# Substitutions in a minibinder against a phasin domain-containing protein

The target is a phasin domain-containing protein.

Target sequence: MTEDGRRFEIPKDMRAMAEAGFDQARQTLEKFLAGAEATAGSLEERGATVRAGAKDIGVKVLSYAEKNVQSSLDYAQSLVHAKDLPEVLKLHSEFIQGQMRSLAEQASEMGQTISRAAFDATKPKS

Starting binder sequence: SSPPVQRAKREIIVAALAGVRALGEAALAALAPIDPEAHERVRRRMREFDRRSEEILRELREQERQ

Predicted complex (target, then binder):
Amino acid sequence: MTEDGRRFEIPKDMRAMAEAGFDQARQTLEKFLAGAEATAGSLEERGATVRAGAKDIGVKVLSYAEKNVQSSLDYAQSLVHAKDLPEVLKLHSEFIQGQMRSLAEQASEMGQTISRAAFDATKPKS
Amino acid sequence: SSPPVQRAKREIIVAALAGVRALGEAALAALAPIDPEAHERVRRRMREFDRRSEEILRELREQERQ
């Protein structure tokens, strides 16, 4: 199963990751709100925290999408000007290496963002 | 450049642009229920992407005919 994950289709895997993240965030919120029905004052604060966490995740997704689009357009433009096959292969190799580095950085940052959002959503009222 | 190189360039460029467009469509679908303002910003960015893609492909076709 683990090796099959390296060959995922980007649109399907992005949707699956978002759905899993949404379901996990929703379940956390529901558990917290069930407890809060006995404590009306904390419901408003927890709701704002959960909404802030979801917004931060969305902002990161948009930022990554913008960077990836720009890199891909620059890559496509550079290929138009390539004169021979060695240059095409060099540009492709550089693009793949850059994308792999960006993916690793984005995965790490998103993991931290999701962990922060989950931690904030489960914190007791201060 | 030679016909085989031009074919390779076109195939890679088309695939890259199509891949980005597919990711953009996935982002739009994911954002629609979550954040309507972000959904609209991405839609605007996708229109800009389509315009830029057309320019790149036009330049490539012109190069191929020379």

Every structure and effect described here comes from computational prediction, not from measurement.

## Round 1: p.Arg41Glu + p.Arg52Ile

Q: What's the verdict on p.Arg41Glu + p.Arg52Ile in the binder?

A: Unfavourable, with far weaker predicted binding than the template, the best design so far (here, the starting binder). On helix 2, Arg41 grazes target Leu62 and Arg52 rests against target Leu73. Neither replacement holds a steady contact, and binder Lys9 loses target Val88. Lost packing and lost positive charge may both contribute. The template stays.

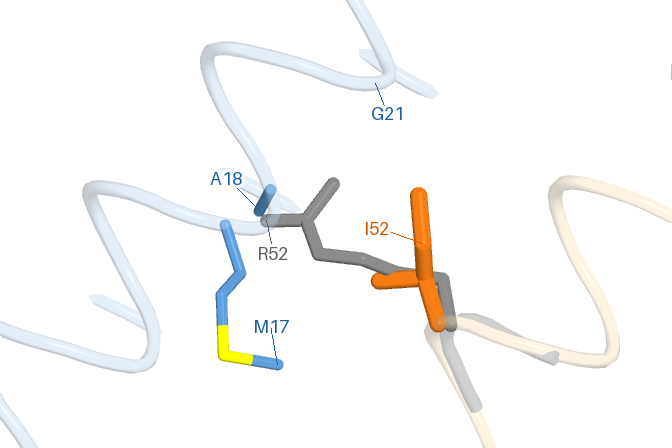
p.Arg52Ile with target Met17, Ala18 and Gly21, showing the old side chain in gray, the new in orange and target residues in blue. Only one of the repeated predictions is pictured each time, with dashes for its possible hydrogen bonds; the text goes by what most predictions agree on, which may be fewer bonds.

## Round 2: p.Ala26Ile + p.Ile56Lys

Q: With p.Ala26Ile + p.Ile56Lys, is binding tightened or loosened?

A: Greatly loosened, by the look of the prediction. Binder Ala26, on helix 1, has no stable partner, while Ile56, on helix 2, sits against target Ala76. A charged lysine probably suits that nonpolar spot poorly, but the variant cannot be placed reliably, so its contacts are unknown. Neither substitution is kept.

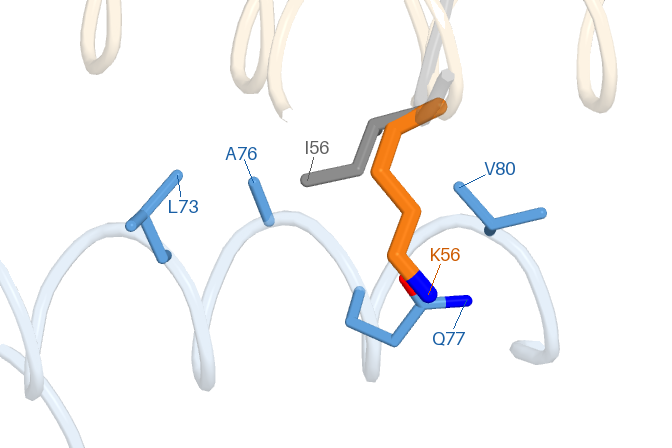
p.Ile56Lys with target Leu73, Ala76, Gln77 and Val80.

## Round 3: p.Ile13Phe + p.Arg52Pro

Q: Is the p.Ile13Phe + p.Arg52Pro variant a stronger binder?

A: No, it's predicted to be much weaker. Ile13, on helix 1, fits against target Ala76, Leu79 and Val80. Phenylalanine may crowd this patch, and proline, which lacks a backbone amide hydrogen, may disrupt helix 2. No dependable complex emerges to support either explanation, and both substitutions are dropped.

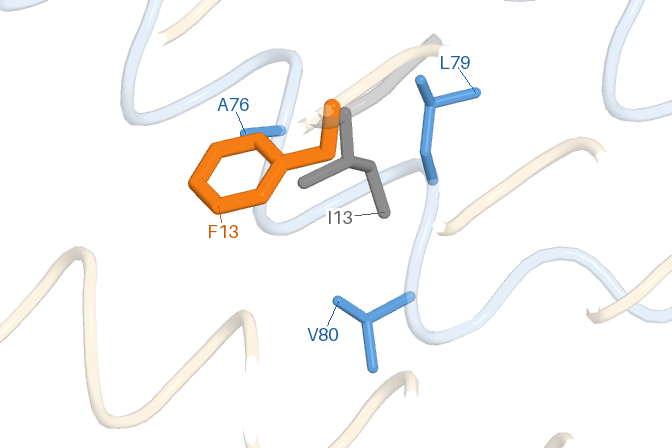
p.Ile13Phe with target Ala76, Leu79 and Val80.

## Round 4: p.Ile12Val + p.Glu59Arg

Q: Does p.Ile12Val + p.Glu59Arg leave binding unchanged?

A: No, predicted binding goes down. On helix 1, Val12 retains isoleucine's contacts with target Tyr75 and Leu79 and adds Met14. On helix 2, Glu59 hydrogen-bonds to target Gln77 and touches Val80, whereas Arg59 does neither. That loss seems the likelier cause, and new contacts with target Leu33 and Glu37 do not make up the difference. The template stands.

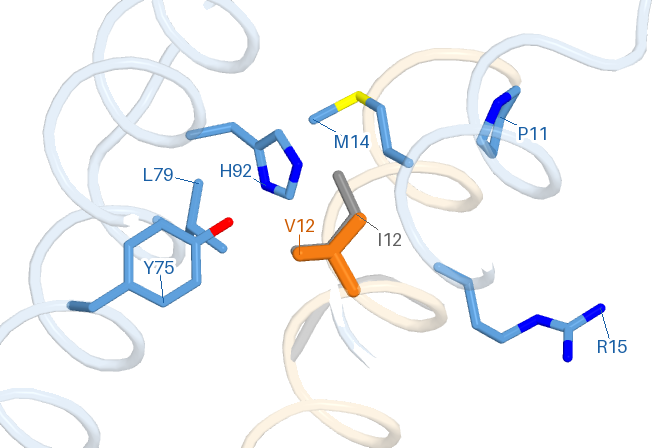
p.Ile12Val with target Met14, Tyr75 and Leu79.

## Round 5: p.Val5Ser + p.Gln63Glu

Q: What's the verdict on p.Val5Ser + p.Gln63Glu?

A: Unfavourable, with much weaker computed binding. Early in helix 1, small, polar serine gives up valine's packing against target Asp84 and Leu85. On helix 2, Gln63 hydrogen-bonds to the backbone of target Val80, which Glu63 only brushes, plausibly because glutamate lacks the amide donor. Binder Ser1 also loses target Lys83. The pair is discarded.

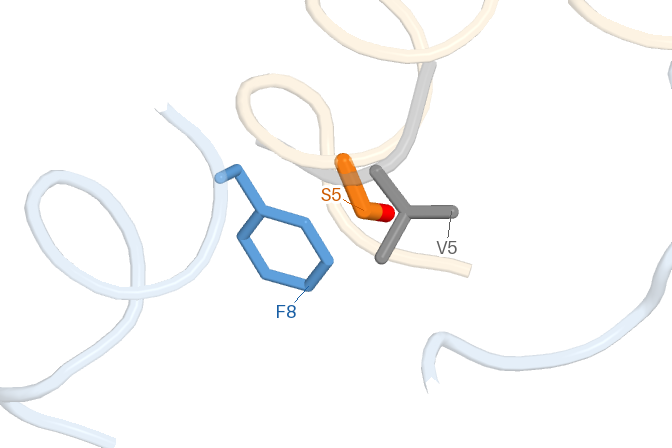
p.Val5Ser with target Phe8.

## Round 6: p.Lys9Leu + p.Val42Lys

Q: With p.Lys9Leu + p.Val42Lys, is binding tightened or loosened?

A: Sharply loosened in the prediction, with no trustworthy arrangement of the two chains. Lys9, on helix 1, hydrogen-bonds to the target backbone at Val80 and Ala82, which leucine's side chain cannot do. On helix 2, lysine brings a charge where Val42 lightly touches target Leu62. Either could hurt, and neither is retained.

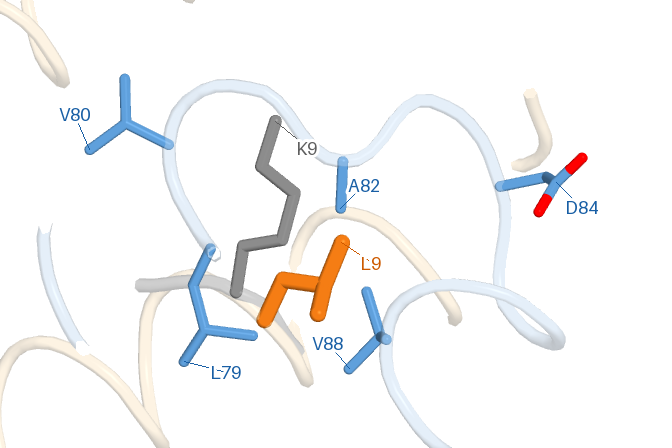
p.Lys9Leu with target Val80, Ala82 and Val88.

## Round 7: p.Arg52Asn + p.Ile56Val

Q: Is the p.Arg52Asn + p.Ile56Val variant a stronger binder?

A: No, it's modelled as weaker. On helix 2, Asn52 still meets target Leu73, but Val56 only skims target Ala76, Gln77 and Val80, where isoleucine sits against Ala76. Being one carbon smaller, valine may leave a gap, though the arginine's removal could matter too. Binder Ser1 loses target Lys83. The template is unchanged.

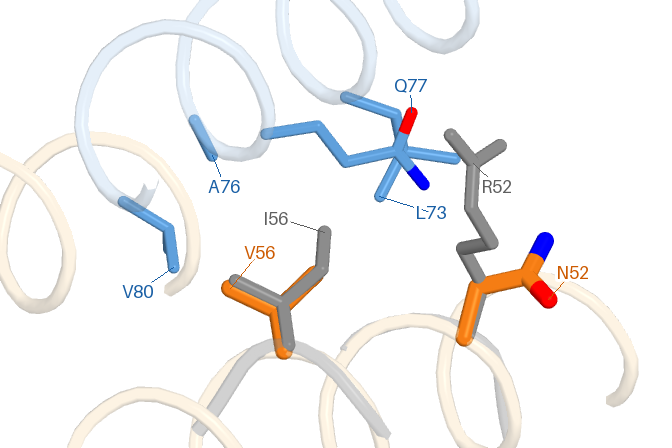
p.Arg52Asn + p.Ile56Val with target Leu73, Ala76, Gln77 and Val80.

## Round 8: p.Lys9Glu + p.Val20Met

Q: Does p.Lys9Glu + p.Val20Met leave binding unchanged?

A: No, computed binding falls steeply, and the binder's placement is uncertain. Glutamate cannot replace binder Lys9 as a hydrogen-bond donor and may repel the target's backbone oxygens. Further along helix 1, methionine may be too long for the spot where Val20 meets target Val69. Both are set aside.

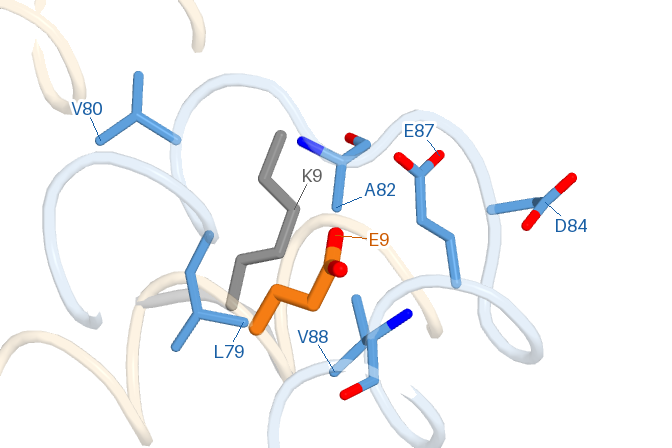
p.Lys9Glu with target Val80, Ala82, Asp84 and Glu87.

## Round 9: p.Ser1His + p.Lys9Leu

Q: What's the verdict on p.Ser1His + p.Lys9Leu?

A: Unfavourable: predicted binding is far weaker, and the complex is too uncertain to inspect. In the template, Ser1 of the opening loop touches target Lys83. Leucine at binder position 9 now fares badly alongside different substitutions, which points to the missing lysine without isolating it. The template remains.

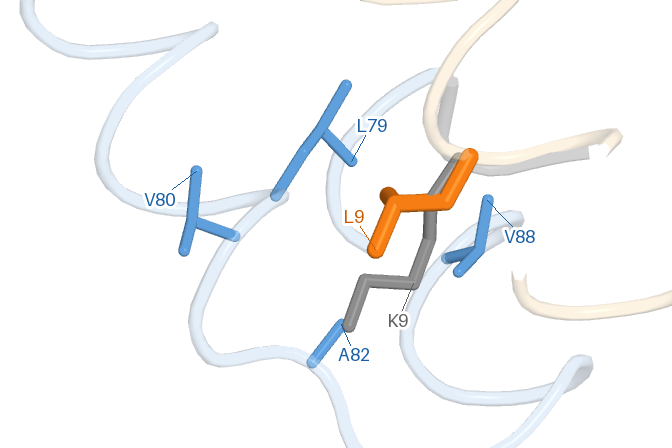
p.Lys9Leu with target Leu79, Val80, Ala82 and Val88.

## Round 10: p.Val5Leu + p.Arg52Ile

Q: With p.Val5Leu + p.Arg52Ile, is binding tightened or loosened?

A: Loosened, going by the prediction. Binder Leu5 contacts target Lys83 and Asp84 instead of Asp84 and Leu85, while Ile52 this time keeps target Leu73. Binder Ser1 and Lys9 lose target Lys83 and Val88, respectively, although binder Ala30 gains target Leu33. The larger leucine may nudge the start of helix 1 aside. Neither change carries forward.

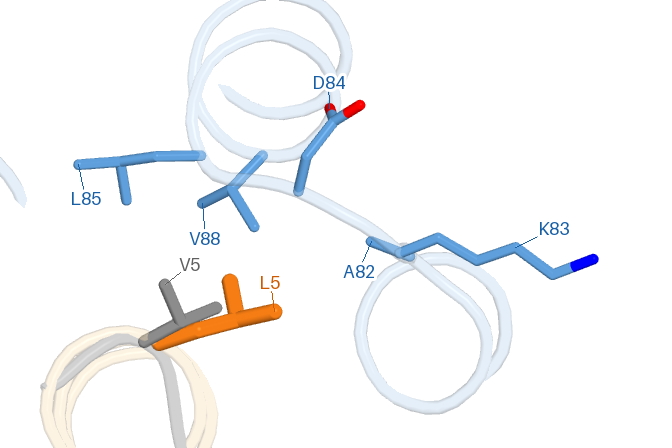
p.Val5Leu with target Lys83, Asp84 and Leu85.

## Round 11: p.Lys9Arg + p.Leu23Phe

Q: Is the p.Lys9Arg + p.Leu23Phe variant a stronger binder?

A: No, it's expected to be far weaker. On helix 1, Arg9 preserves the backbone hydrogen bonds but leans on target Leu79 instead of Val80 and Val88. Phe23 reaches target Ala25 and Ala65, where leucine has no steady partner. Binder Leu31 and Ile34 gain contacts too, while Glu59 loses its bond to target Gln77. These mixed changes do not explain so large a drop. The template stays.

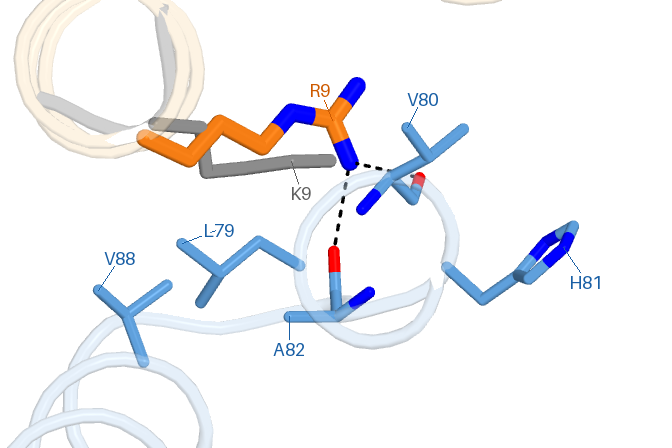
p.Lys9Arg with target Leu79, Val80, Ala82 and Val88.

## Round 12: p.Leu23Val + p.Arg41Tyr

Q: Does p.Leu23Val + p.Arg41Tyr leave binding unchanged?

A: Yes, predicted binding is about the same. Binder Val23 picks up target Arg26 and Leu29. Binder Tyr41 lies against target Leu62, which arginine only grazes, and hydrogen-bonds to target Glu66. Binder Arg52 adds a bond to target Gln77. The extra contacts bring no clear benefit, so the template is retained.

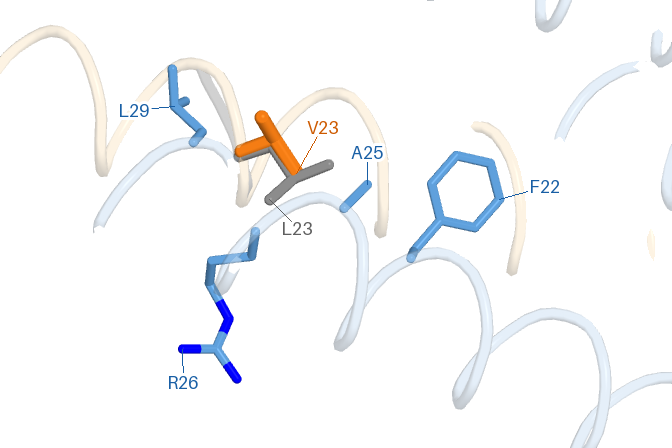
p.Leu23Val with target Phe22, Ala25, Arg26 and Leu29.

## Round 13: p.Lys9Gly + p.Ile13Glu

Q: What's the verdict on p.Lys9Gly + p.Ile13Glu?

A: Unfavourable, with much weaker modelled binding and no reliable bound structure. Glycine removes the side chain that bonds to the target backbone and may loosen helix 1. One turn along, glutamate puts a charge where isoleucine meets nonpolar target Ala76, Leu79 and Val80. Both are plausible causes, and both are dropped.

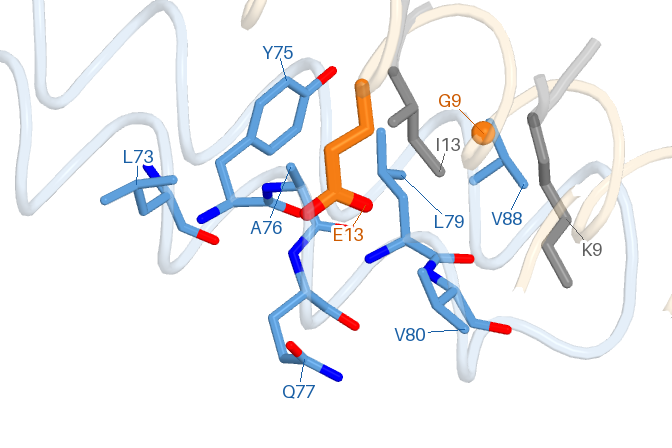
p.Lys9Gly + p.Ile13Glu with target Ala76, Leu79, Val80 and Val88.

## Round 14: p.Val5Arg + p.Ile56Gln

Q: With p.Val5Arg + p.Ile56Gln, is binding tightened or loosened?

A: Greatly loosened, as computed. Binder Val5, against target Asp84 and Leu85, and binder Ile56, against target Ala76, both give way to flexible polar side chains. Poorer hydrophobic packing is a reasonable guess, though the variant's position on the target is unresolved. Neither is adopted.

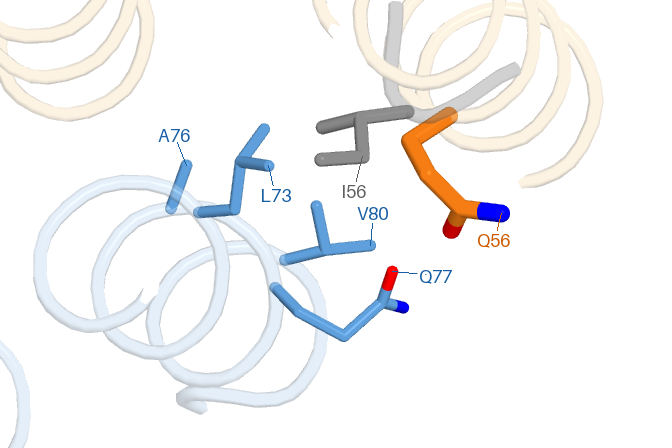
p.Ile56Gln with target Leu73, Ala76, Gln77 and Val80.

## Round 15: p.Ile12Leu + p.Val20Ala

Q: Is the p.Ile12Leu + p.Val20Ala variant a stronger binder?

A: Yes, it's predicted to be stronger. On helix 1, Leu12 contacts target Met14 and Arg15 in place of Tyr75 and Leu79, while the smaller Ala20 still touches target Val69. Binder Ala30 and Leu31 gain target Leu33 and Gly58, respectively. Leucine and alanine favour helices more than the beta-branched residues they replace, and their shapes may let this helix settle better. The credit cannot be divided, and the pair enters the template.

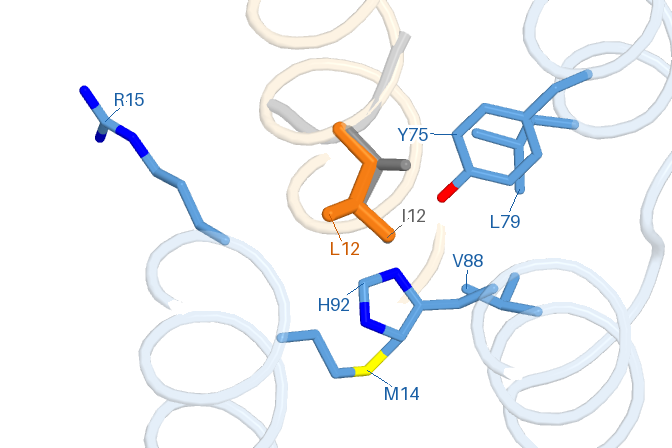
p.Ile12Leu with target Met14, Arg15, Tyr75 and Leu79.

## Round 16: p.Leu23Arg + p.Ala30Leu

Q: Does p.Leu23Arg + p.Ala30Leu leave binding unchanged?

A: No, predicted binding goes up. In the updated template, Leu23 on helix 1 touches target Phe22, Ala25, Arg26 and Leu29. Arginine keeps Phe22 and hydrogen-bonds to target Asn68, a setting that seems to suit its long stem and polar tip. Two turns along, Leu30 trades alanine's contact with target Leu33 for Arg26, Leu29 and Val61, probably filling more space.

The binder also shifts. Its Leu12 meets target His92, its Asp35 and Glu37 form salt bridges with target Lys55, and its Ala20 leaves target Val69. Either substitution could drive the gain, and both are kept.

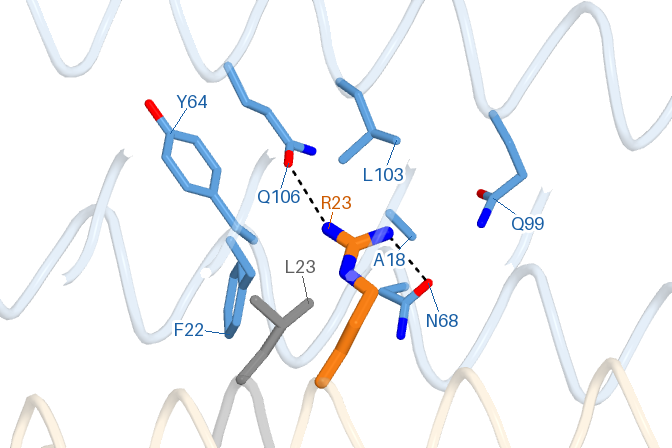
p.Leu23Arg with target Phe22, Tyr64 and Asn68.

## The p.Ile12Leu + p.Val20Ala + p.Leu23Arg + p.Ala30Leu design

This is the best design overall, with a confidently modelled interface and far stronger predicted binding than the start.

Final binder sequence: SSPPVQRAKRELIVAALAGARARGEAALALLAPIDPEAHERVRRRMREFDRRSEEILRELREQERQ

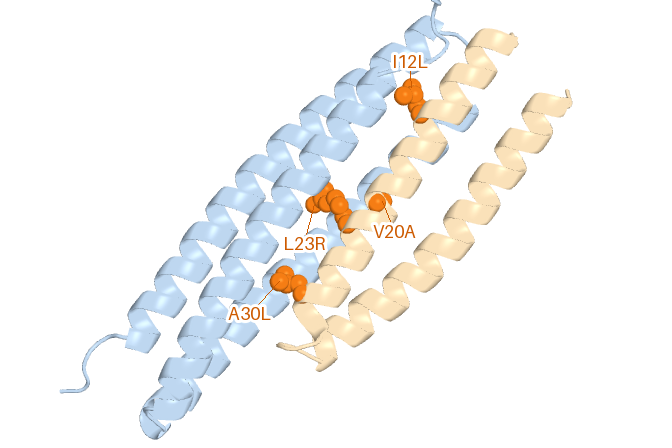
The whole final complex, with the target pale blue, the binder pale orange and side chains that differ from the start as orange spheres.

## What this target wants from a binder

Because the substitutions come in pairs, preferences at single positions are inferences.

The predictions favour lysine at binder position 9, bonding to the target backbone at Val80 and Ala82. Every variant replacing it fares far worse, even with arginine. They also favour nonpolar packing nearby, with binder Val5 against target Leu85, and binder Ile13 and Ile56 on the patch around target Ala76. On helix 2, they support keeping Arg52 and Glu59, which bond to target Gln77 in the final complex, and Gln63, which bonds to the backbone of target Val80.

Along helix 1, the favoured combinations are Leu12 with a small Ala20, and a long, hydrogen-bonding Arg23 with a hydrophobic Leu30. In that arrangement, the binder's acidic Asp35 and Glu37 pair with target Lys55.

The predictions argue against polar or charged side chains at binder positions 5, 13 and 56, proline within helix 2, and charge reversal at 9 or 59. Added contacts alone are no assurance of stronger predicted binding.